# Shaping a minibinder for Endonuclease V

A tyrosine projects from a loop of Endonuclease V from Burkholderiales, with a proline and a glycine just beyond it. That loop forms one edge of the site facing our 69-residue minibinder.

The target sequence: MILITDVCYSGDSACAAGVIFESWESNVVIERLTAKVDGLTSYIPGKFYLRELPCILELLKHVEYPLECIVVDGYVTLGADERPGLGMRLWQHLDGKVPVIGVAKTKFLGTPEDAEILRGDSSKPLFVTAAGIDLESAKNNIIKMSGKFRIPDLIKAADRLSRDPADL

The starting binder: QKFAEIRFKGFKSAADYLKVIAEIGNLMGSSDLLFRLDDAVEKIEKNPNDPKVLKQAEADIKKIVKEDQ

Predicted starting complex, target first:
């Protein structure tokens, strides 16, 4: 099973959303999950993972499937120096047992060109980073995801779910 | 609108811009916008004394706040 995650914030609270599916090319959602997290710490500049990682970990408590991969909104490694980002911290927290792929919509300073993928007819790249899986395999998995446009359909589905969990 | 008008008058140092970033980050609703604040922090911290970098940081912050609305 593959899990896509996204988080929507309101004050010191958040809704973490998860979309579970079986194969990278599938457009069939097996399960939709949400978790509300309250009492989040304040945003610390340069360290947004301190707000988001607890949200993803709370969501994971509700996952009853063995996971072969987790997709996060953002980076596993940051810049050319490969500083740990959100996805690396998640991967380390899980003791390296589950590969993590980061898919970002915006370039972080110094991101190498080999992180870039193009989807559909878009000239605007997505940025892929990974832990526990080689980068080219991670990129190919995101490229082949269902959808005609820049953003894969199921990544959009996770974003919508985090914003509107009552629509489940 | 909580950030309809951000005043940068008198801002001279990286610390001034980082303080504003800390304040607005608590009001962002999406991971993407929070991530873009972290990118702005990275740019400031790599060249904290460069006036061109700080001026660009001001523009980036204004754009992020506008897009949150």
């Amino acid at each position: 099973m593959i899990l896509i995650t996204d988080v929507c914030y309101s004050g010191d609270s958040a809704c973490a959303a998860g979309v579970i599916f079986e194969s990278w090319e599938s457009n069939v959602v097996i399960e939709r999950l949400t978790a509300k997290v309250d009492g989040l710490t304040s945003y610390i500049p340069g360290k947004f993972y301190l707000r988001e990682l607890p949200c993803i970990l709370e969501l994971l408590k509700h996952v009853e499937y063995p996971l072969e991969c987790i997709v996060v909104d953002g980076y596993v490694t940051l810049g050319a120096d490969e500083r740990p980002g959100l996805g690396m911290r998640l991967w380390q927290h899980l003791d390296g047992k589950v590969p993590v792929i980061g898919v970002a919509k915006t370039k972080f300073l110094g991101t190498p060109e080999d992180a870039e993928i193009l989807r559909g007819d878009s000239s605007k790249p997505l940025f892929v980073t990974a832990a526990g899986i080689d980068l080219e395999s991670a990129k190919n998995n995101i490229i082949k995801m269902s959808g005609k446009f820049r953003i894969p359909d199921l990544i959009k589905a996770a974003d919508r779910l985090s914003r509107d969990p009552a629509d489940l | 609108q909580k950030f309809a008008e951000i005043r940068f008058k008198g801002f001279k140092s990286a610390a001034d811009y980082l303080k504003v970033i800390a304040e607005i980050g608590n009001l962002m609703g999406s991971s993407d916008l929070l991530f873009r604040l972290d990118d702005a922090v990275e740019k400031i911290e790599k060249n904290p004394n460069d006036p061109k970098v700080l001026k660009q940081a001001e523009a980036d912050i204004k754009k992020i706040v506008k897009e949150d609305q």

Every structure and binding effect described here is a computational prediction, with no measurement behind it.

The binder's first helix meets the target's Ser42, Tyr43 and Pro45, while its second runs from Val7 and Glu52, past Phe48, to Phe108 and Leu109. Each variant is built on the running best and compared with it. Mutated residues always belong to the binder.

1. Glycine in place of Leu34, with isoleucine in place of Leu37, is predicted to boost binding. Leu34 rested against the target's Tyr9, Tyr43 and Phe48, whereas glycine only grazes Phe48. Ile37 keeps leucine's contact with Tyr43. Removing bulk may let the helix settle differently, though the mutations cannot be judged separately. Both carry forward into the new running best.

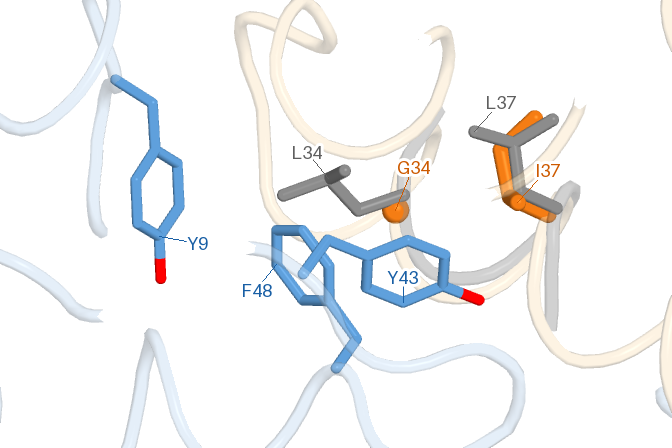
Gly34 and Ile37 near the target's Tyr9, Tyr43 and Phe48, with old side chains in gray, new ones in orange and target residues in blue. Dashes in these pictures mark polar contacts in a single prediction; the discussion ignores those that don't recur across predictions.

2. With isoleucine in place of Ala22 and tyrosine in place of Asp39, affinity is expected to be greatly reduced. Position 22 still touches the target's Pro45. Tyr39 lies against the target's Phe108 and Leu109 but loses aspartate's hydrogen bond to the Leu109 backbone. The binder's Ser31 also loses its bond to the target's Glu52, suggesting a disturbance along the helix. Neither mutation is kept.

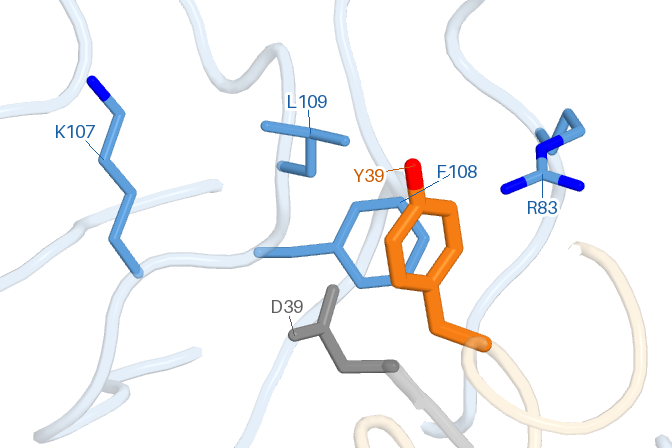
Tyrosine in place of Asp39, with the target's Arg83, Lys107, Phe108 and Leu109.

3. Tyrosine in place of Ser31 and phenylalanine in place of Glu42 are together predicted to diminish binding sharply. Ser31 hydrogen-bonded to the target's Glu52 beside Asp73, and Glu42 formed a salt bridge with the target's Arg83. The variant cannot be placed reliably, so its contacts are unknown. A ring may simply be too large for the serine's polar niche.

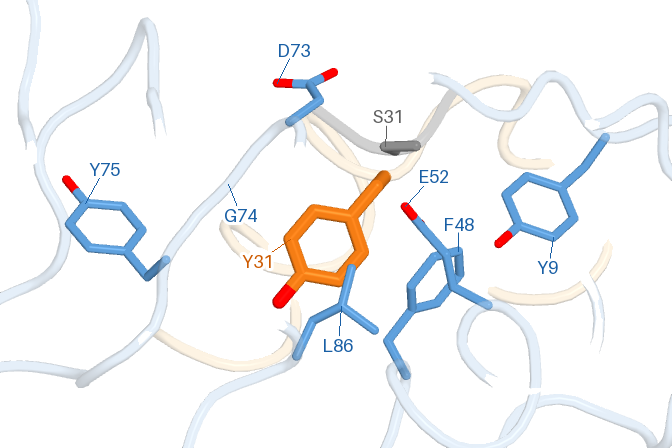
Tyrosine in place of Ser31, among target residues including Tyr9, Phe48, Glu52 and Asp73.

4. Methionine in place of Leu18, plus glutamate in place of Ile21, is expected to reduce affinity severely. The original residues only brushed the target's Pro45 and Tyr43, respectively, and the new arrangement is uncertain. Such light contacts explain little, although a charge at position 21 could disturb the binder's own nonpolar packing.

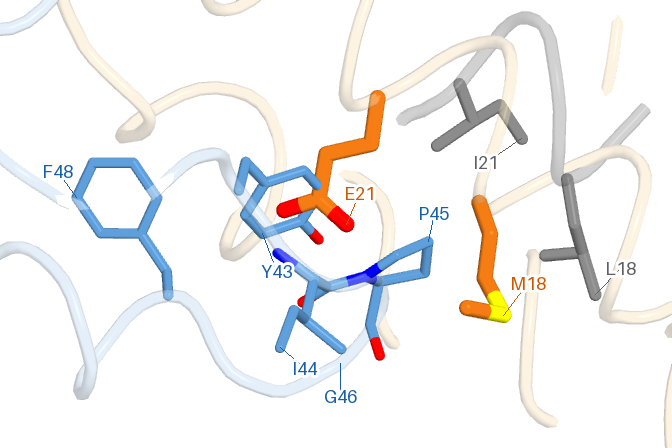
Met18 and Glu21, laid onto the earlier design's pose near the target's Tyr43, Ile44 and Pro45.

5. On its own, glutamate in place of Val41 is predicted to diminish binding greatly. Valine sat against the target's Pro45 and Gly46, and with glutamate no dependable binding geometry emerges. A likely reason is that a carboxylate pressed against this loop would shed water without finding a positive partner.

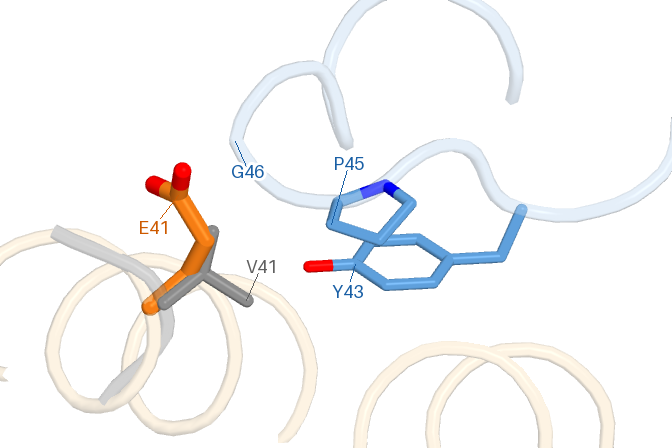
Glutamate in place of Val41, beside the target's Tyr43, Pro45 and Gly46.

6. A variant with proline in place of Gly34 and tyrosine in place of Phe35 is expected to reduce affinity by a wide margin. Gly34 skimmed the target's Phe48, while Phe35 leaned on its Tyr75 and Phe108. The model now fails to settle on a position for the binder. Proline, which lacks a backbone NH, may distort the helix, but the added hydroxyl could also contribute.

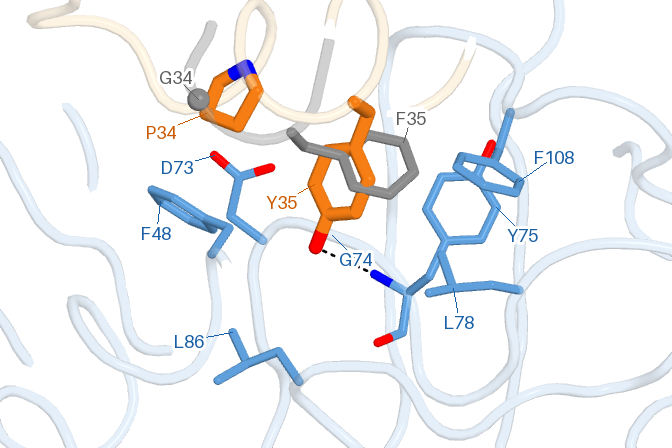
Pro34 and Tyr35, with target residues including Phe48, Tyr75 and Phe108.

7. Histidine in place of Phe35, paired with valine in place of Asp38, is predicted to diminish binding steeply. Asp38 hydrogen-bonded to the target's Tyr43 and to the backbone of its Gly46, Lys47 and Phe48. Valine's side chain can make no such bonds, a plausible reason why no trustworthy complex appears, though the histidine's share is unknown.

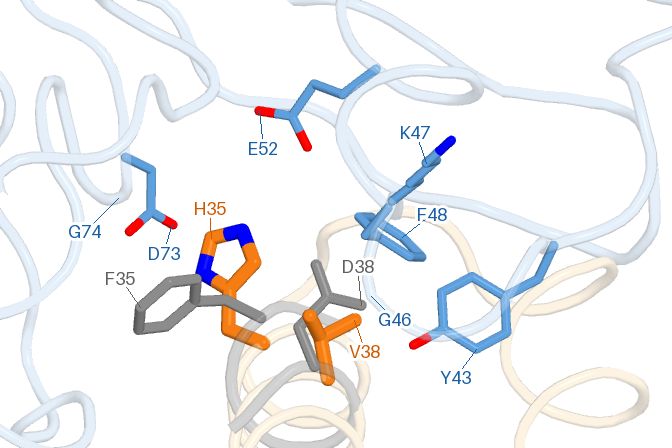
His35 and Val38, laid onto the earlier design's pose, with target residues including Tyr43, Gly46, Lys47 and Phe48.

8. Aspartate in place of Phe35 and tyrosine in place of Glu42 are expected to reduce affinity. Asp35 only skirts the target's Tyr75 and Phe108, and it brings a negative charge near the target's Asp73, which may repel it. Tyr42 touches the target's Arg83, Phe108 and Leu109 without the former salt bridge. The running best still dates from the first variant.

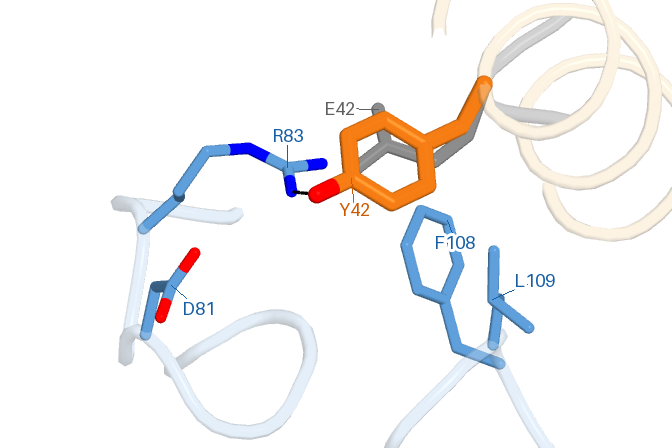
Tyrosine in place of Glu42, with the target's Asp81, Arg83, Phe108 and Leu109.

9. Serine in place of Gly29, alongside asparagine in place of Phe35, is expected to enhance affinity. Ser29 preserves the backbone-to-backbone hydrogen bond with the target's Tyr9. Asn35 trades phenylalanine's aromatic contacts for a light approach to the target's Asp73, Gly74, Tyr75 and Phe108. A neutral amide may suit that spot better than aspartate did, although the accompanying mutations differ. Both changes enter the running best.

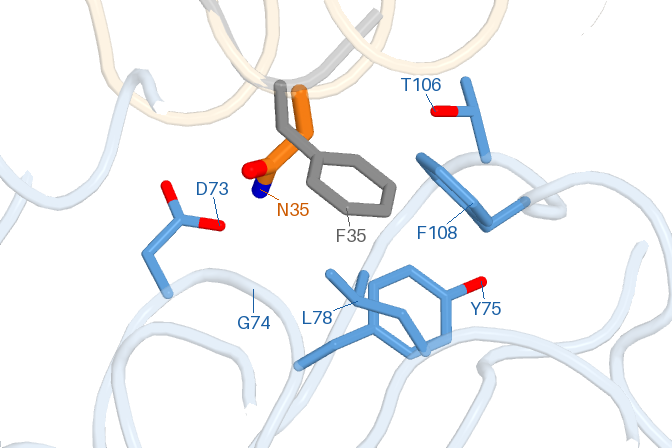
Asparagine in place of Phe35, near target residues including Asp73, Gly74, Tyr75 and Phe108.

10. Valine in place of Asp38, this time with methionine in place of Lys43, is predicted to diminish binding drastically. The binder's Lys43 had touched the target's Leu109, and the variant has no reliable placement. Both variants containing Val38 fare this way, which points toward the aspartate's hydrogen bonds without isolating their effect.

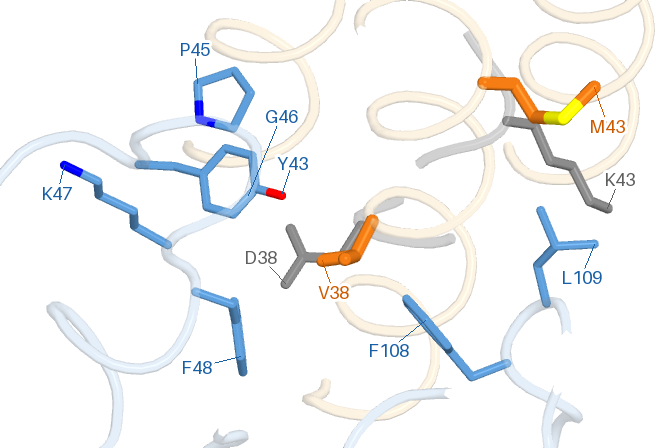
Val38 and Met43, with target residues including Tyr43, Gly46, Phe48 and Leu109.

11. Glutamate in place of Ala22 and arginine in place of Asn35 are predicted to leave binding about the same. Glu22 maintains the contact with the target's Pro45, and the longer Arg35 reaches the target's Gly74, Tyr75 and Ala104. Closer contact brings no evident net benefit, so the running best stands.

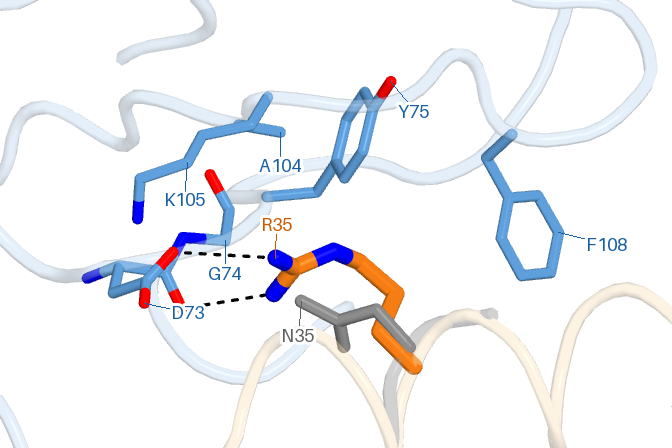
Arginine in place of Asn35, with target residues including Gly74, Tyr75 and Ala104.

12. Glycine in place of Glu5 is predicted to boost binding. Neither residue makes lasting contact with the target, so the effect is presumably indirect. The binder's Ser31 gains hydrogen bonds to the target's Asp6 and Val7 backbone, though how a distant loop mutation would cause this is unclear. Gly5 joins the running best.

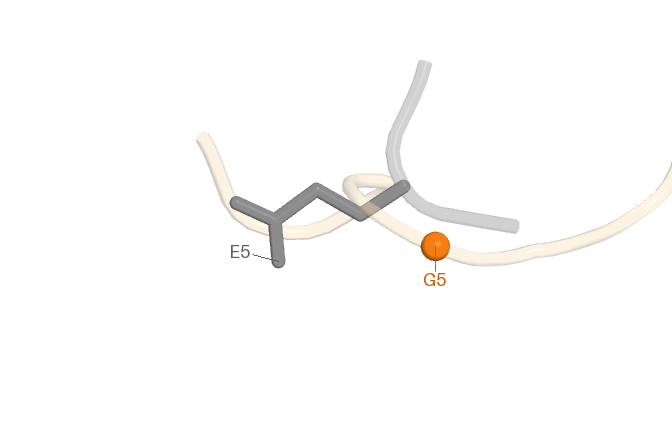
Glycine in place of Glu5, with no target residue close enough to be drawn.

13. Tyrosine in place of Ala22, combined with valine in place of Lys43, is expected to reduce affinity substantially. Position 22 shifts its contact from the target's Pro45 to Ser42, and Val43 hardly reaches the target's Leu109. Some new contacts form elsewhere, but the binder's Ser31 loses its bond to the target's Asp6. The ring may be displacing the binder, though the valine could matter too.

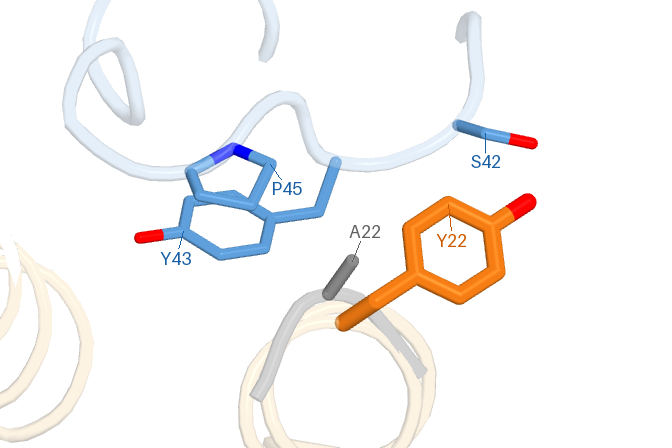
Tyrosine in place of Ala22, beside the target's Ser42, Tyr43 and Pro45.

14. With arginine in place of Val41 and lysine in place of Glu42, binding is predicted to diminish sharply. The model offers no credible fit. Arginine puts a long, charged side chain where valine met the target's Pro45 and Gly46, echoing the glutamate tried there, and Lys42 could be repelled by the target's Arg83.

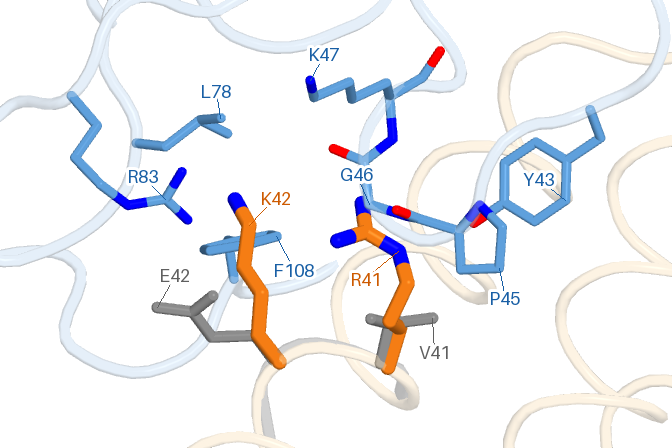
Arg41 and Lys42, laid onto the earlier design's pose, with target residues including Pro45, Gly46 and Arg83.

15. Leucine in place of Ser30 is expected to reduce affinity. Serine lightly touched the target's Val7, Tyr9, Phe48 and Arg163, while leucine settles against Arg163. Next door, the binder's Ser31 loses its hydrogen bonds to the target's Asp6 and Val7, suggesting that the extra bulk nudges it out of position. Ser30 stays.

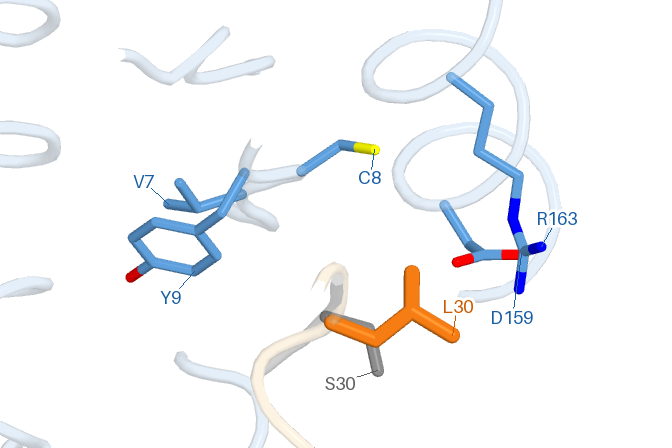
Leucine in place of Ser30, with the target's Val7, Cys8, Tyr9, Asp159 and Arg163.

16. Alanine in place of Glu42 is expected to leave affinity essentially unchanged. The salt bridge to the target's Arg83 disappears, while contact with its Phe108 and Leu109 persists. The bridge therefore seems dispensable, and its loss alone is unlikely to explain the earlier outcomes involving position 42. The running best keeps Glu42.

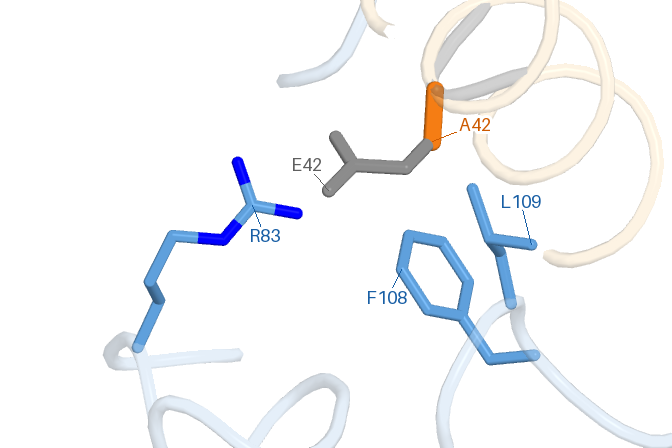
Alanine in place of Glu42, with the target's Arg83, Phe108 and Leu109.

The best design overall is variant 12, which carries Gly5, Ser29, Gly34, Asn35 and Ile37. It has a confidently modelled interface and is predicted to bind far better than the starting binder.

Its sequence: QKFAGIRFKGFKSAADYLKVIAEIGNLMSSSDLGNRIDDAVEKIEKNPNDPKVLKQAEADIKKIVKEDQ

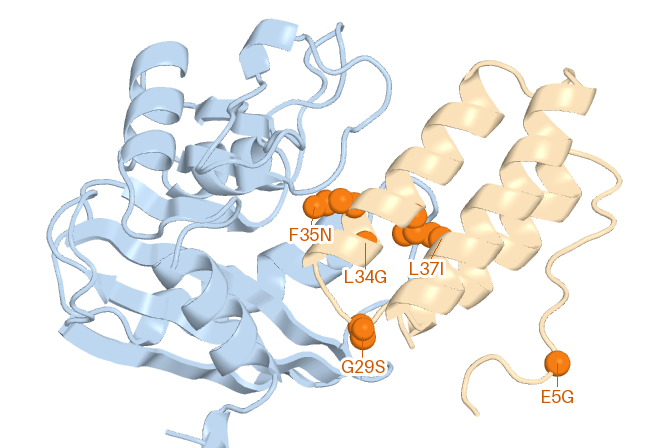
The whole final complex, with the target in pale blue, the binder in pale orange and side chains that differ from the start as orange spheres.

For this target, the predictions favor small polar residues at hydrogen-bonding sites along the binder's second helix. Asp38 engages the target's Tyr43 and the backbone from Gly46 to Phe48. Ser31 bonds to the target's Asp6, Val7 and Glu52, and Asp39 to its Leu109 backbone. These binder residues were only ever replaced in paired mutations, so their individual importance is inferred.

Around the target's tyrosine loop, the predictions favor compact nonpolar side chains: Val41 and Ala22 against Pro45, and Ile37 against Tyr43. Glycine at binder position 34 and asparagine at 35 serve well in the combinations tried, with Asn35 bonding to the target's Asp73 backbone in the final model. Glycine is also favored at position 5, away from the interface, while position 42 accepts glutamate or alanine.

The clearest things to avoid are negative charge at binder position 41 and bulk at 30. Paired mutations also argue against arginine at 41, valine at 38, proline at 34, aspartate at 35, and aromatic rings at 22, 31, 39 or 42.